A minibinder for a Geomicrobium nucleotidyl transferase domain protein

Our target is a polymerase nucleotidyl transferase domain-containing protein from Geomicrobium sp. JCM 19037.

Here is its sequence, which may cover just one domain: MDDQIDDYLDRLATTLQSLLKKQLTGVYLSGSLVMDDWIPTNSDVDVMCIVDRPLKDSVKLKLVDQLAEERLVPPGLGLELVFVLEDEVLKPHSLPSYEYVLTFQRDIGVKVKEEGMDEGLLMDFTICYQSGKTLIGKPIEEVFGVVPNHG

And here is the starting minibinder, 68 residues long: RTYKEEQIYKLGREFQEQHPEASLDEYLSVLNDAVGLRVEVQKIKDPKLNLEEFDKGMQKIREKYGVN

The predicted pose of the binder on its target:
């Protein structure tokens, strides 16, 4: 992993810990960076943040402000940051819910999604479980429950 | 979204369409097999062989779980 990317990820994780404090379960790197097919001209940084309760509106506003590209420049095409409740990732179902999605697109700006459901999240949980990297917080195997029972 | 990711999403969607009564555990087995395949083939340095092994493995997974 590139030293510049590692530095960005460390600063991102530290910022999330500072803003979320005790409600932060963990921050996990996923996507093409962990699959060795990340291309700086064509790839986002994909990060999943697990929290033990819904985000307050004041916290959402602070996230947008503190992660703005003028404060913390993401590598590649930008950052996609997805917030998911502990119970959703530990006891997944076929149409999981997310609490918030924060997308910074390089030189374009920020895009947010309020809470919703996304069938693609189950795939994202599975990718993170098998190949994800813990940036801060609990180990992946304690958080992600995408393994089949009696597997 | 990469080619391999798109193929895994396609497999998952087609499994659910063809096996609507399948349990969540069965669906998770499909996803874990496909993601695991992607992890393993990415260890192959030759890009052409990497892709060939991914496509072969995906076909075996389709056969294993009955996905046409």

The site centres on a helical stretch of the target, where hydrophobic L122, M123 and I127 lie among polar E119, D124, T126 and Q130. Around it are target patches near M35 and D37, near S94, and along a loop from V146 to N149. The binder meets this surface with its first two helices.

Every structure and every shift in binding here is computed, with no measurement behind it. Each round mutates the best design so far, which we call the incumbent.

We begin in helix 1. Following Q16R, the binder is predicted to hold the target about as tightly as the starting design. The glutamine only grazes target S94 and E119, while arginine forms a salt bridge with E119. That pairing brings no evident benefit, and the incumbent stays.

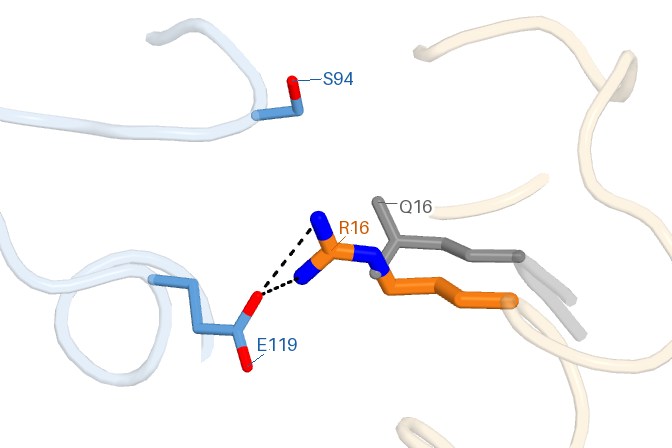
Q16R beside target S94 and E119, with the old side chain in gray, the new one in orange and target residues in blue. Throughout, dashed lines are the polar contacts of just the one model drawn; the text follows the consensus of the predictions, so the two can differ.

Round two is Q16R/S29F, and the prediction is tighter binding. R16 again pairs with target E119 and now hydrogen bonds to the backbone of S94. In helix 2, the serine scarcely reaches target P148, whereas phenylalanine lies against P148 and H150, and binder L28 gains contact with P148 too. Aromatic rings sit well on proline, and since Q16R alone changes little, S29F probably drives the gain. Both mutations go forward.

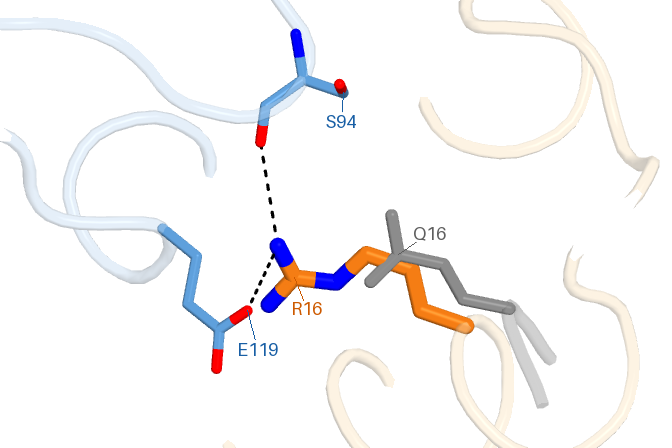
Q16R with target S94 and E119.

With E5S/N32D, the binder is expected to bind far less avidly. Position 5, in helix 1, makes only glancing contact either way. In helix 2, aspartate keeps the asparagine's hydrogen bonds to target Q130 but loses the one to the V146 backbone. A negative charge with no hydrogen to donate may suit this spot poorly, though we cannot separate the two mutations. Neither is kept.

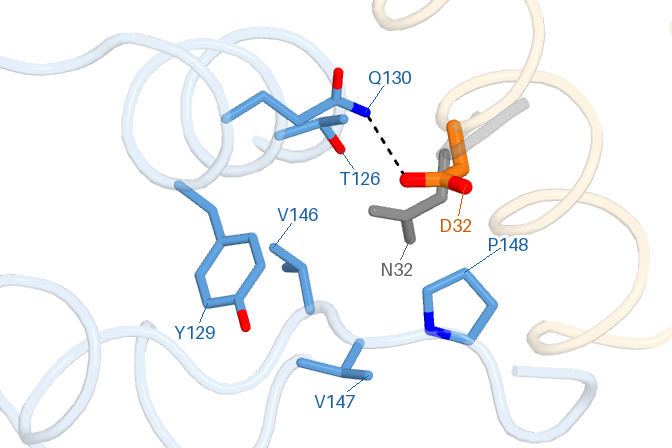
N32D among target T126, Y129, Q130 and V146 to P148.

G36Q, in helix 2, makes predicted binding weaker. The glycine backbone hydrogen bonds to target Q130. Glutamine merely brushes that residue, and binder N32 loses its own backbone bond to it. Perhaps the added side chain hinders a close approach. Glycine stays.

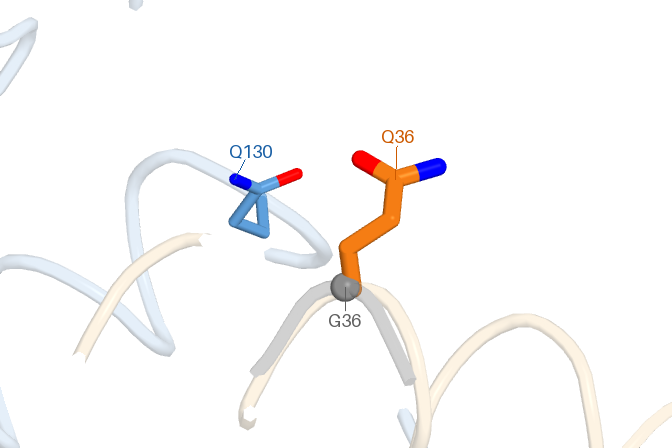
G36Q next to target Q130.

Following E5R, the binder is predicted to bind much less tightly. The glutamate only skims target G31, S32 and M123, while arginine rests against M123 and forms a salt bridge with D124. These contacts look favorable and do not explain the loss. The mutation is dropped.

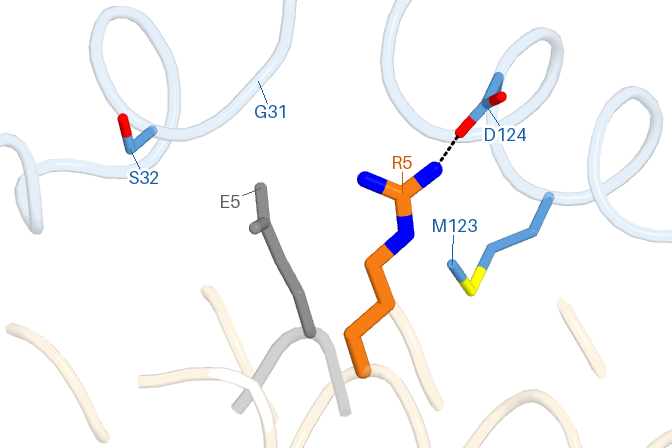
E5R with target G31, S32, M123 and D124.

For R38I, in helix 2, the computed result is tighter binding. Isoleucine keeps the contact with target M35, a good hydrophobic partner, and gives up the arginine's salt bridge to D37. Binder T2 and K4 now engage that aspartate, T2 through a hydrogen bond. Removing the arginine may make room for them, apparently outweighing lost hydrogen bonds to target V146 and Q130. This becomes the incumbent.

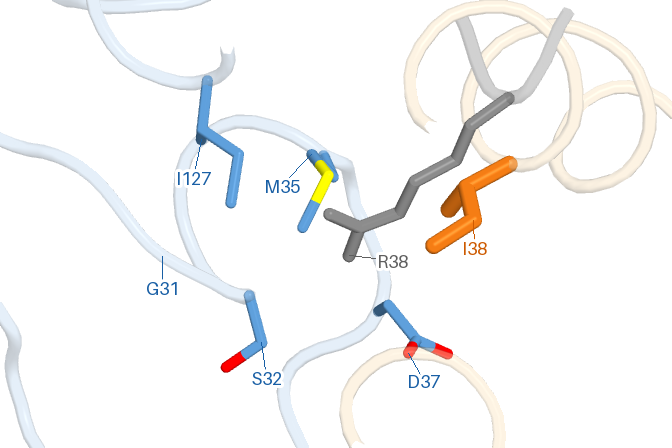
R38I with target G31, S32, M35, D37 and I127.

With L31F/I38T, both in helix 2, the binder is expected to bind far less avidly. Phenylalanine meets the same target residues as leucine, namely L122, M123 and T126, and threonine still touches M35. Binder Q42, however, loses a hydrogen bond to the backbone of target D36. The ring may be too bulky, or threonine too polar, and this round cannot tell us which. We keep neither.

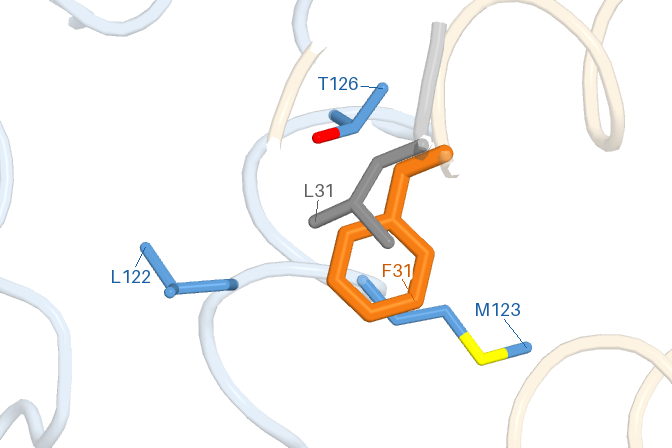
L31F against target L122, M123 and T126.

Y27F makes modelled binding much weaker. This helix 2 ring lies against target L122 with or without its hydroxyl. Elsewhere, binder Q42 loses touch with target D37, while binder N32 regains its bond to target V146. The hydroxyl seems to matter, but the contacts do not show why. Tyrosine stays.

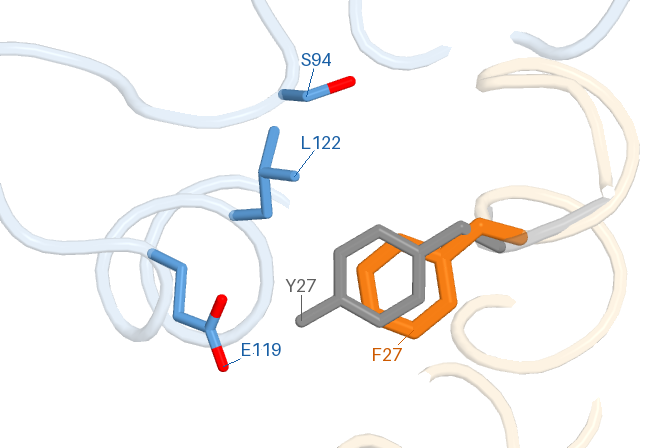
Y27F with target S94, E119 and L122.

Following N32H, the binder is predicted to bind more tightly. Histidine preserves the asparagine's contacts with target T126 and P148 and its hydrogen bonds to Q130. It also reaches target Y129 and restores the bond to the V146 backbone. The likely advantage is that one side chain supplies both a flat packing surface and hydrogen-bonding nitrogens. N32H joins the incumbent.

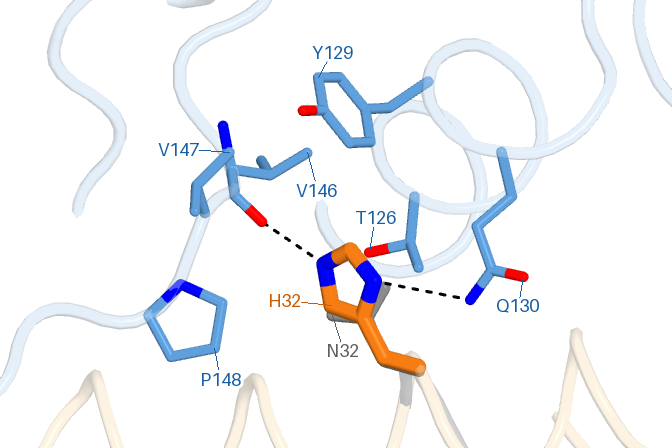
N32H among target T126, Y129, Q130 and V146 to P148.

As for G12A/I38Y, the prediction is looser binding. Position 12, in helix 1, has no lasting target contact as either residue. Tyrosine keeps the contact with target M35 and hydrogen bonds to D37, but binder K4 loses its salt bridge to that aspartate, and binder E5 loses its hold on target S32. The large ring may be displacing helix 1, although the two mutations are confounded here. The incumbent stands.

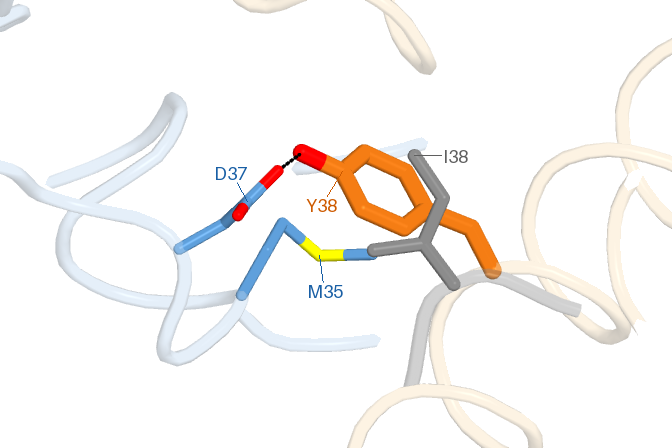
I38Y beside target M35 and D37.

With H32M, the binder is expected to bind less avidly. Methionine still covers target T126, Y129 and P148, and the backbone bond to Q130 survives. What goes is the histidine side chain's hydrogen bonding to target Q130 and V146, which suggests that packing alone falls short here. Histidine stays.

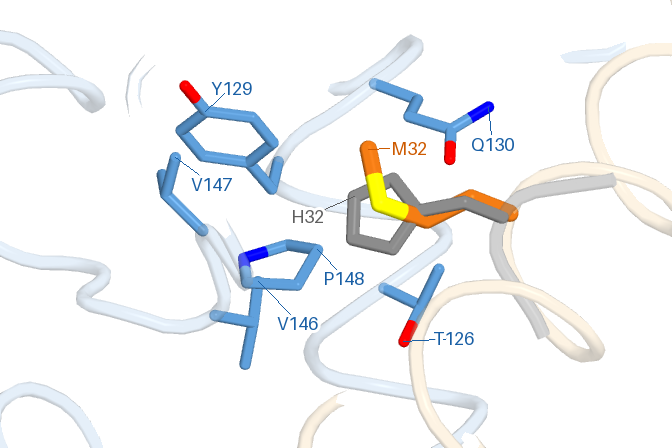
H32M among target T126, Y129, Q130 and V146 to P148.

V39I, in helix 2, leaves predicted binding essentially unchanged. Valine lightly touches target M35 and S131, and isoleucine settles against S131, while binder Q42 slips away from target D37. The extra methyl group seems to trade one contact for another, and we keep valine.

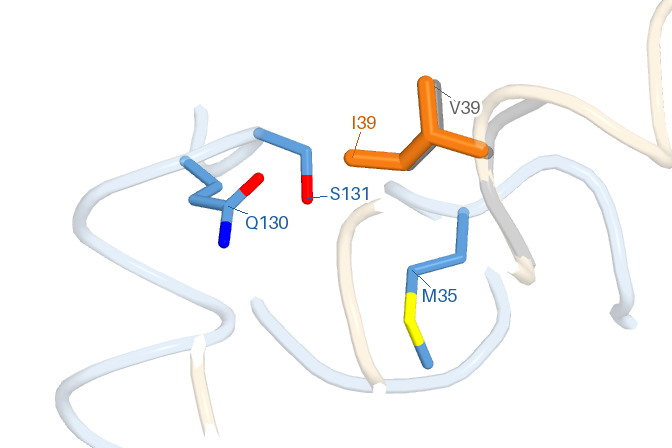
V39I with target M35, Q130 and S131.

Following R1H, the binder is predicted to bind about as tightly as the incumbent. Either residue, at the tip of the binder's opening loop, just grazes target N42, so there is probably little to gain or lose. Arginine remains.

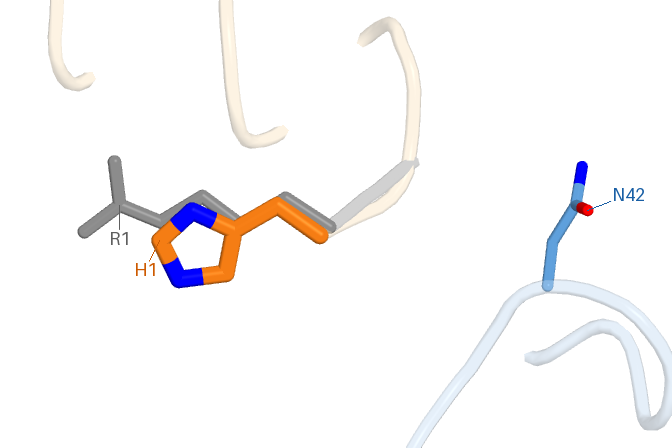
R1H near target N42.

For I8L/Y27F, the computed result is looser binding. In helix 1, leucine keeps the isoleucine's contact with target M123 and adds I127, while phenylalanine touches target M123 as well as L122. Binder Y9 loses its packing against target D124. Y27F is the natural suspect, given its earlier result, and the effect of I8L alone is unknown. Both are set aside.

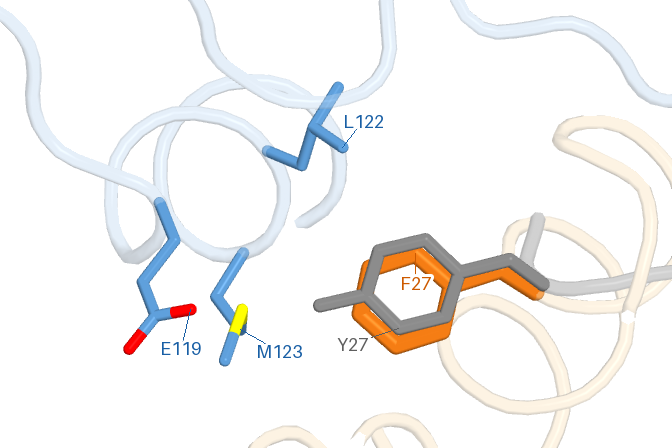
Y27F with target E119, L122 and M123.

With L28W, in helix 2, the binder is expected to bind less avidly. Leucine nestles among target L122, V146 and P148. Tryptophan keeps L122 but exchanges the others for target P92, F125 and V147. Binder D25 also lets go of target N149, and binder H32 of target Y129, so the bulkier ring appears to unsettle its neighbours. Leucine stays.

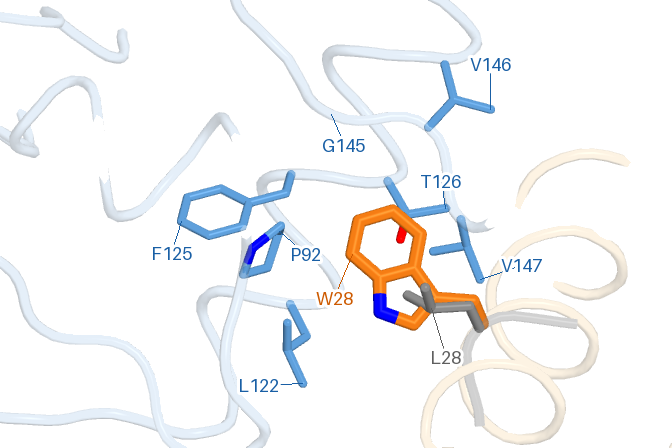
L28W among target P92, L122, F125, T126 and G145 to V147.

K4R, in helix 1, makes no real difference to modelled binding. Lysine and arginine both lie against target D37 and form a salt bridge with it, so either positive side chain seems to serve. The incumbent keeps lysine.

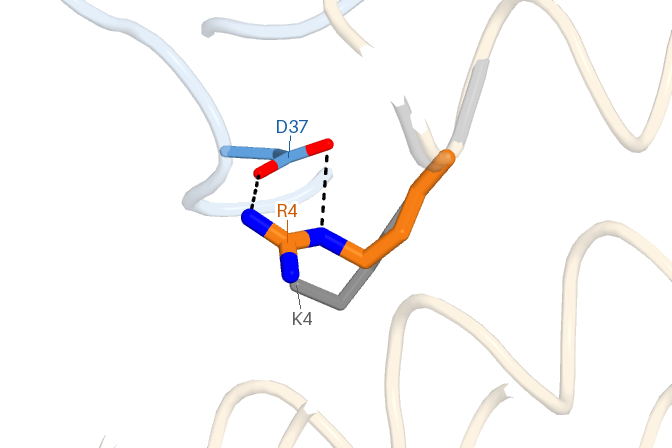
K4R beside target D37.

Following D25W/L31F, both in helix 2, the binder is predicted to bind much less tightly. The aspartate touches target P148 and N149 and hydrogen bonds to the N149 backbone, whereas tryptophan lies on V147 and P148 without that bond. Phenylalanine again keeps the leucine's partners, and again binder Q42 loses its bond to target D36. L31F now appears in two large losses, which casts suspicion on it without isolating it. Neither mutation goes forward.

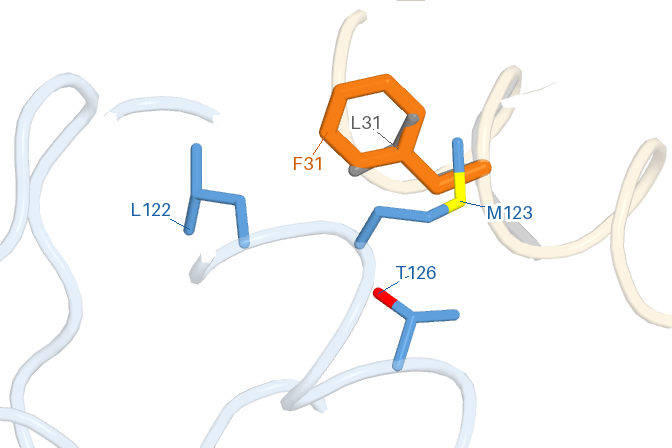
L31F with target L122, M123 and T126.

For G12A/V39I, the prediction is binding much like the incumbent's. Alanine gains a faint contact with target M123, and isoleucine only skims Q130 and S131. Binder K4 loses its salt bridge to target D37 at no clear cost. Since V39I alone is also neutral, G12A looks tolerated, which points to I38Y as the cause of that earlier pair's loss. The incumbent is unchanged.

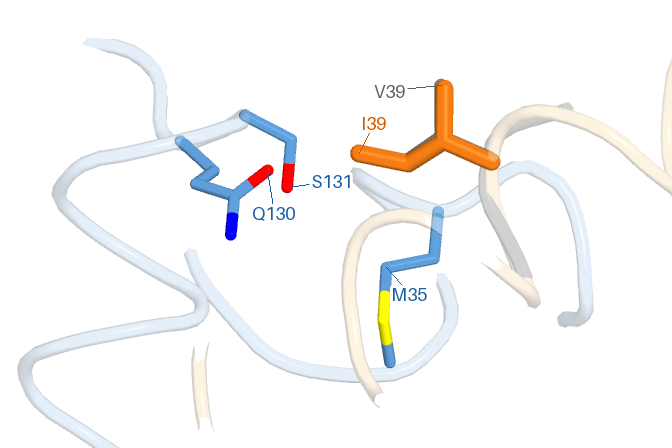
V39I near target M35, Q130 and S131.

With Y9E, in helix 1, the binder is expected to bind less avidly. Tyrosine spans target M123, D124 and I127 and hydrogen bonds to D124. Glutamate retains only M123, and binder T2 loses its grip on target D37. Losing the ring and bringing a negative charge near target D124 plausibly both hurt, despite a new salt bridge from binder R1 to that residue. Tyrosine stays.

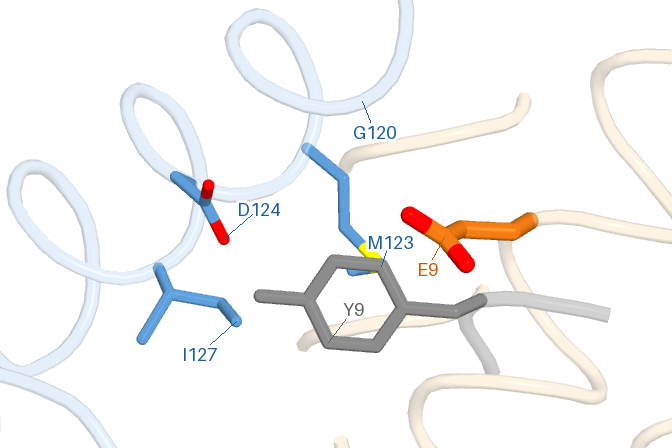
Y9E with target G120, M123, D124 and I127.

The best design overall therefore carries Q16R/S29F/N32H/R38I. It is predicted to bind far more tightly than the start, and its interface is modelled with confidence.

Here is its sequence: RTYKEEQIYKLGREFREQHPEASLDEYLFVLHDAVGLIVEVQKIKDPKLNLEEFDKGMQKIREKYGVN

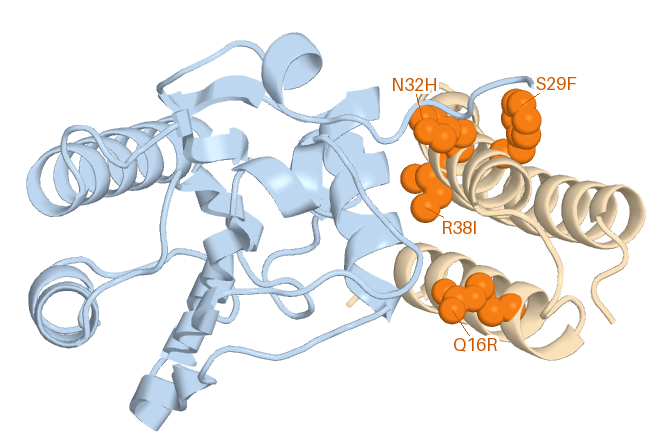
The whole final complex, with the target in pale blue, the binder in pale orange and the side chains that differ from the start as orange spheres.

So what does this target want? The predictions favor a hydrophobic centre, with binder I8, Y9, Y27, L28, L31 and V35 covering target L122, M123, T126 and I127. Within it, they prefer tyrosine at binder positions 9 and 27 and leucine at 28, and probably at 31. Beside that centre, they favor histidine at 32, which both packs and hydrogen bonds, phenylalanine at 29 against target P148, and isoleucine at 38 against target M35. Polar contacts complete the rim: binder T2, K4 and Q42 around target D36 and D37, binder R16 at target S94 and E119, and binder D25 at target N149.

The predictions argue against arginine at binder position 5, glutamate at 9, loss of the hydroxyl at 27, tryptophan at 28, methionine at 32 and glutamine in place of G36. Less certainly, they disfavor aspartate at 32 and aromatic rings at 31 and 38. The mutations tried at 1, 4, 12 and 39 appear to matter little. Above all, they favor side chains that add contact while leaving the central packing in place, and even then an extra contact does not guarantee a predicted gain.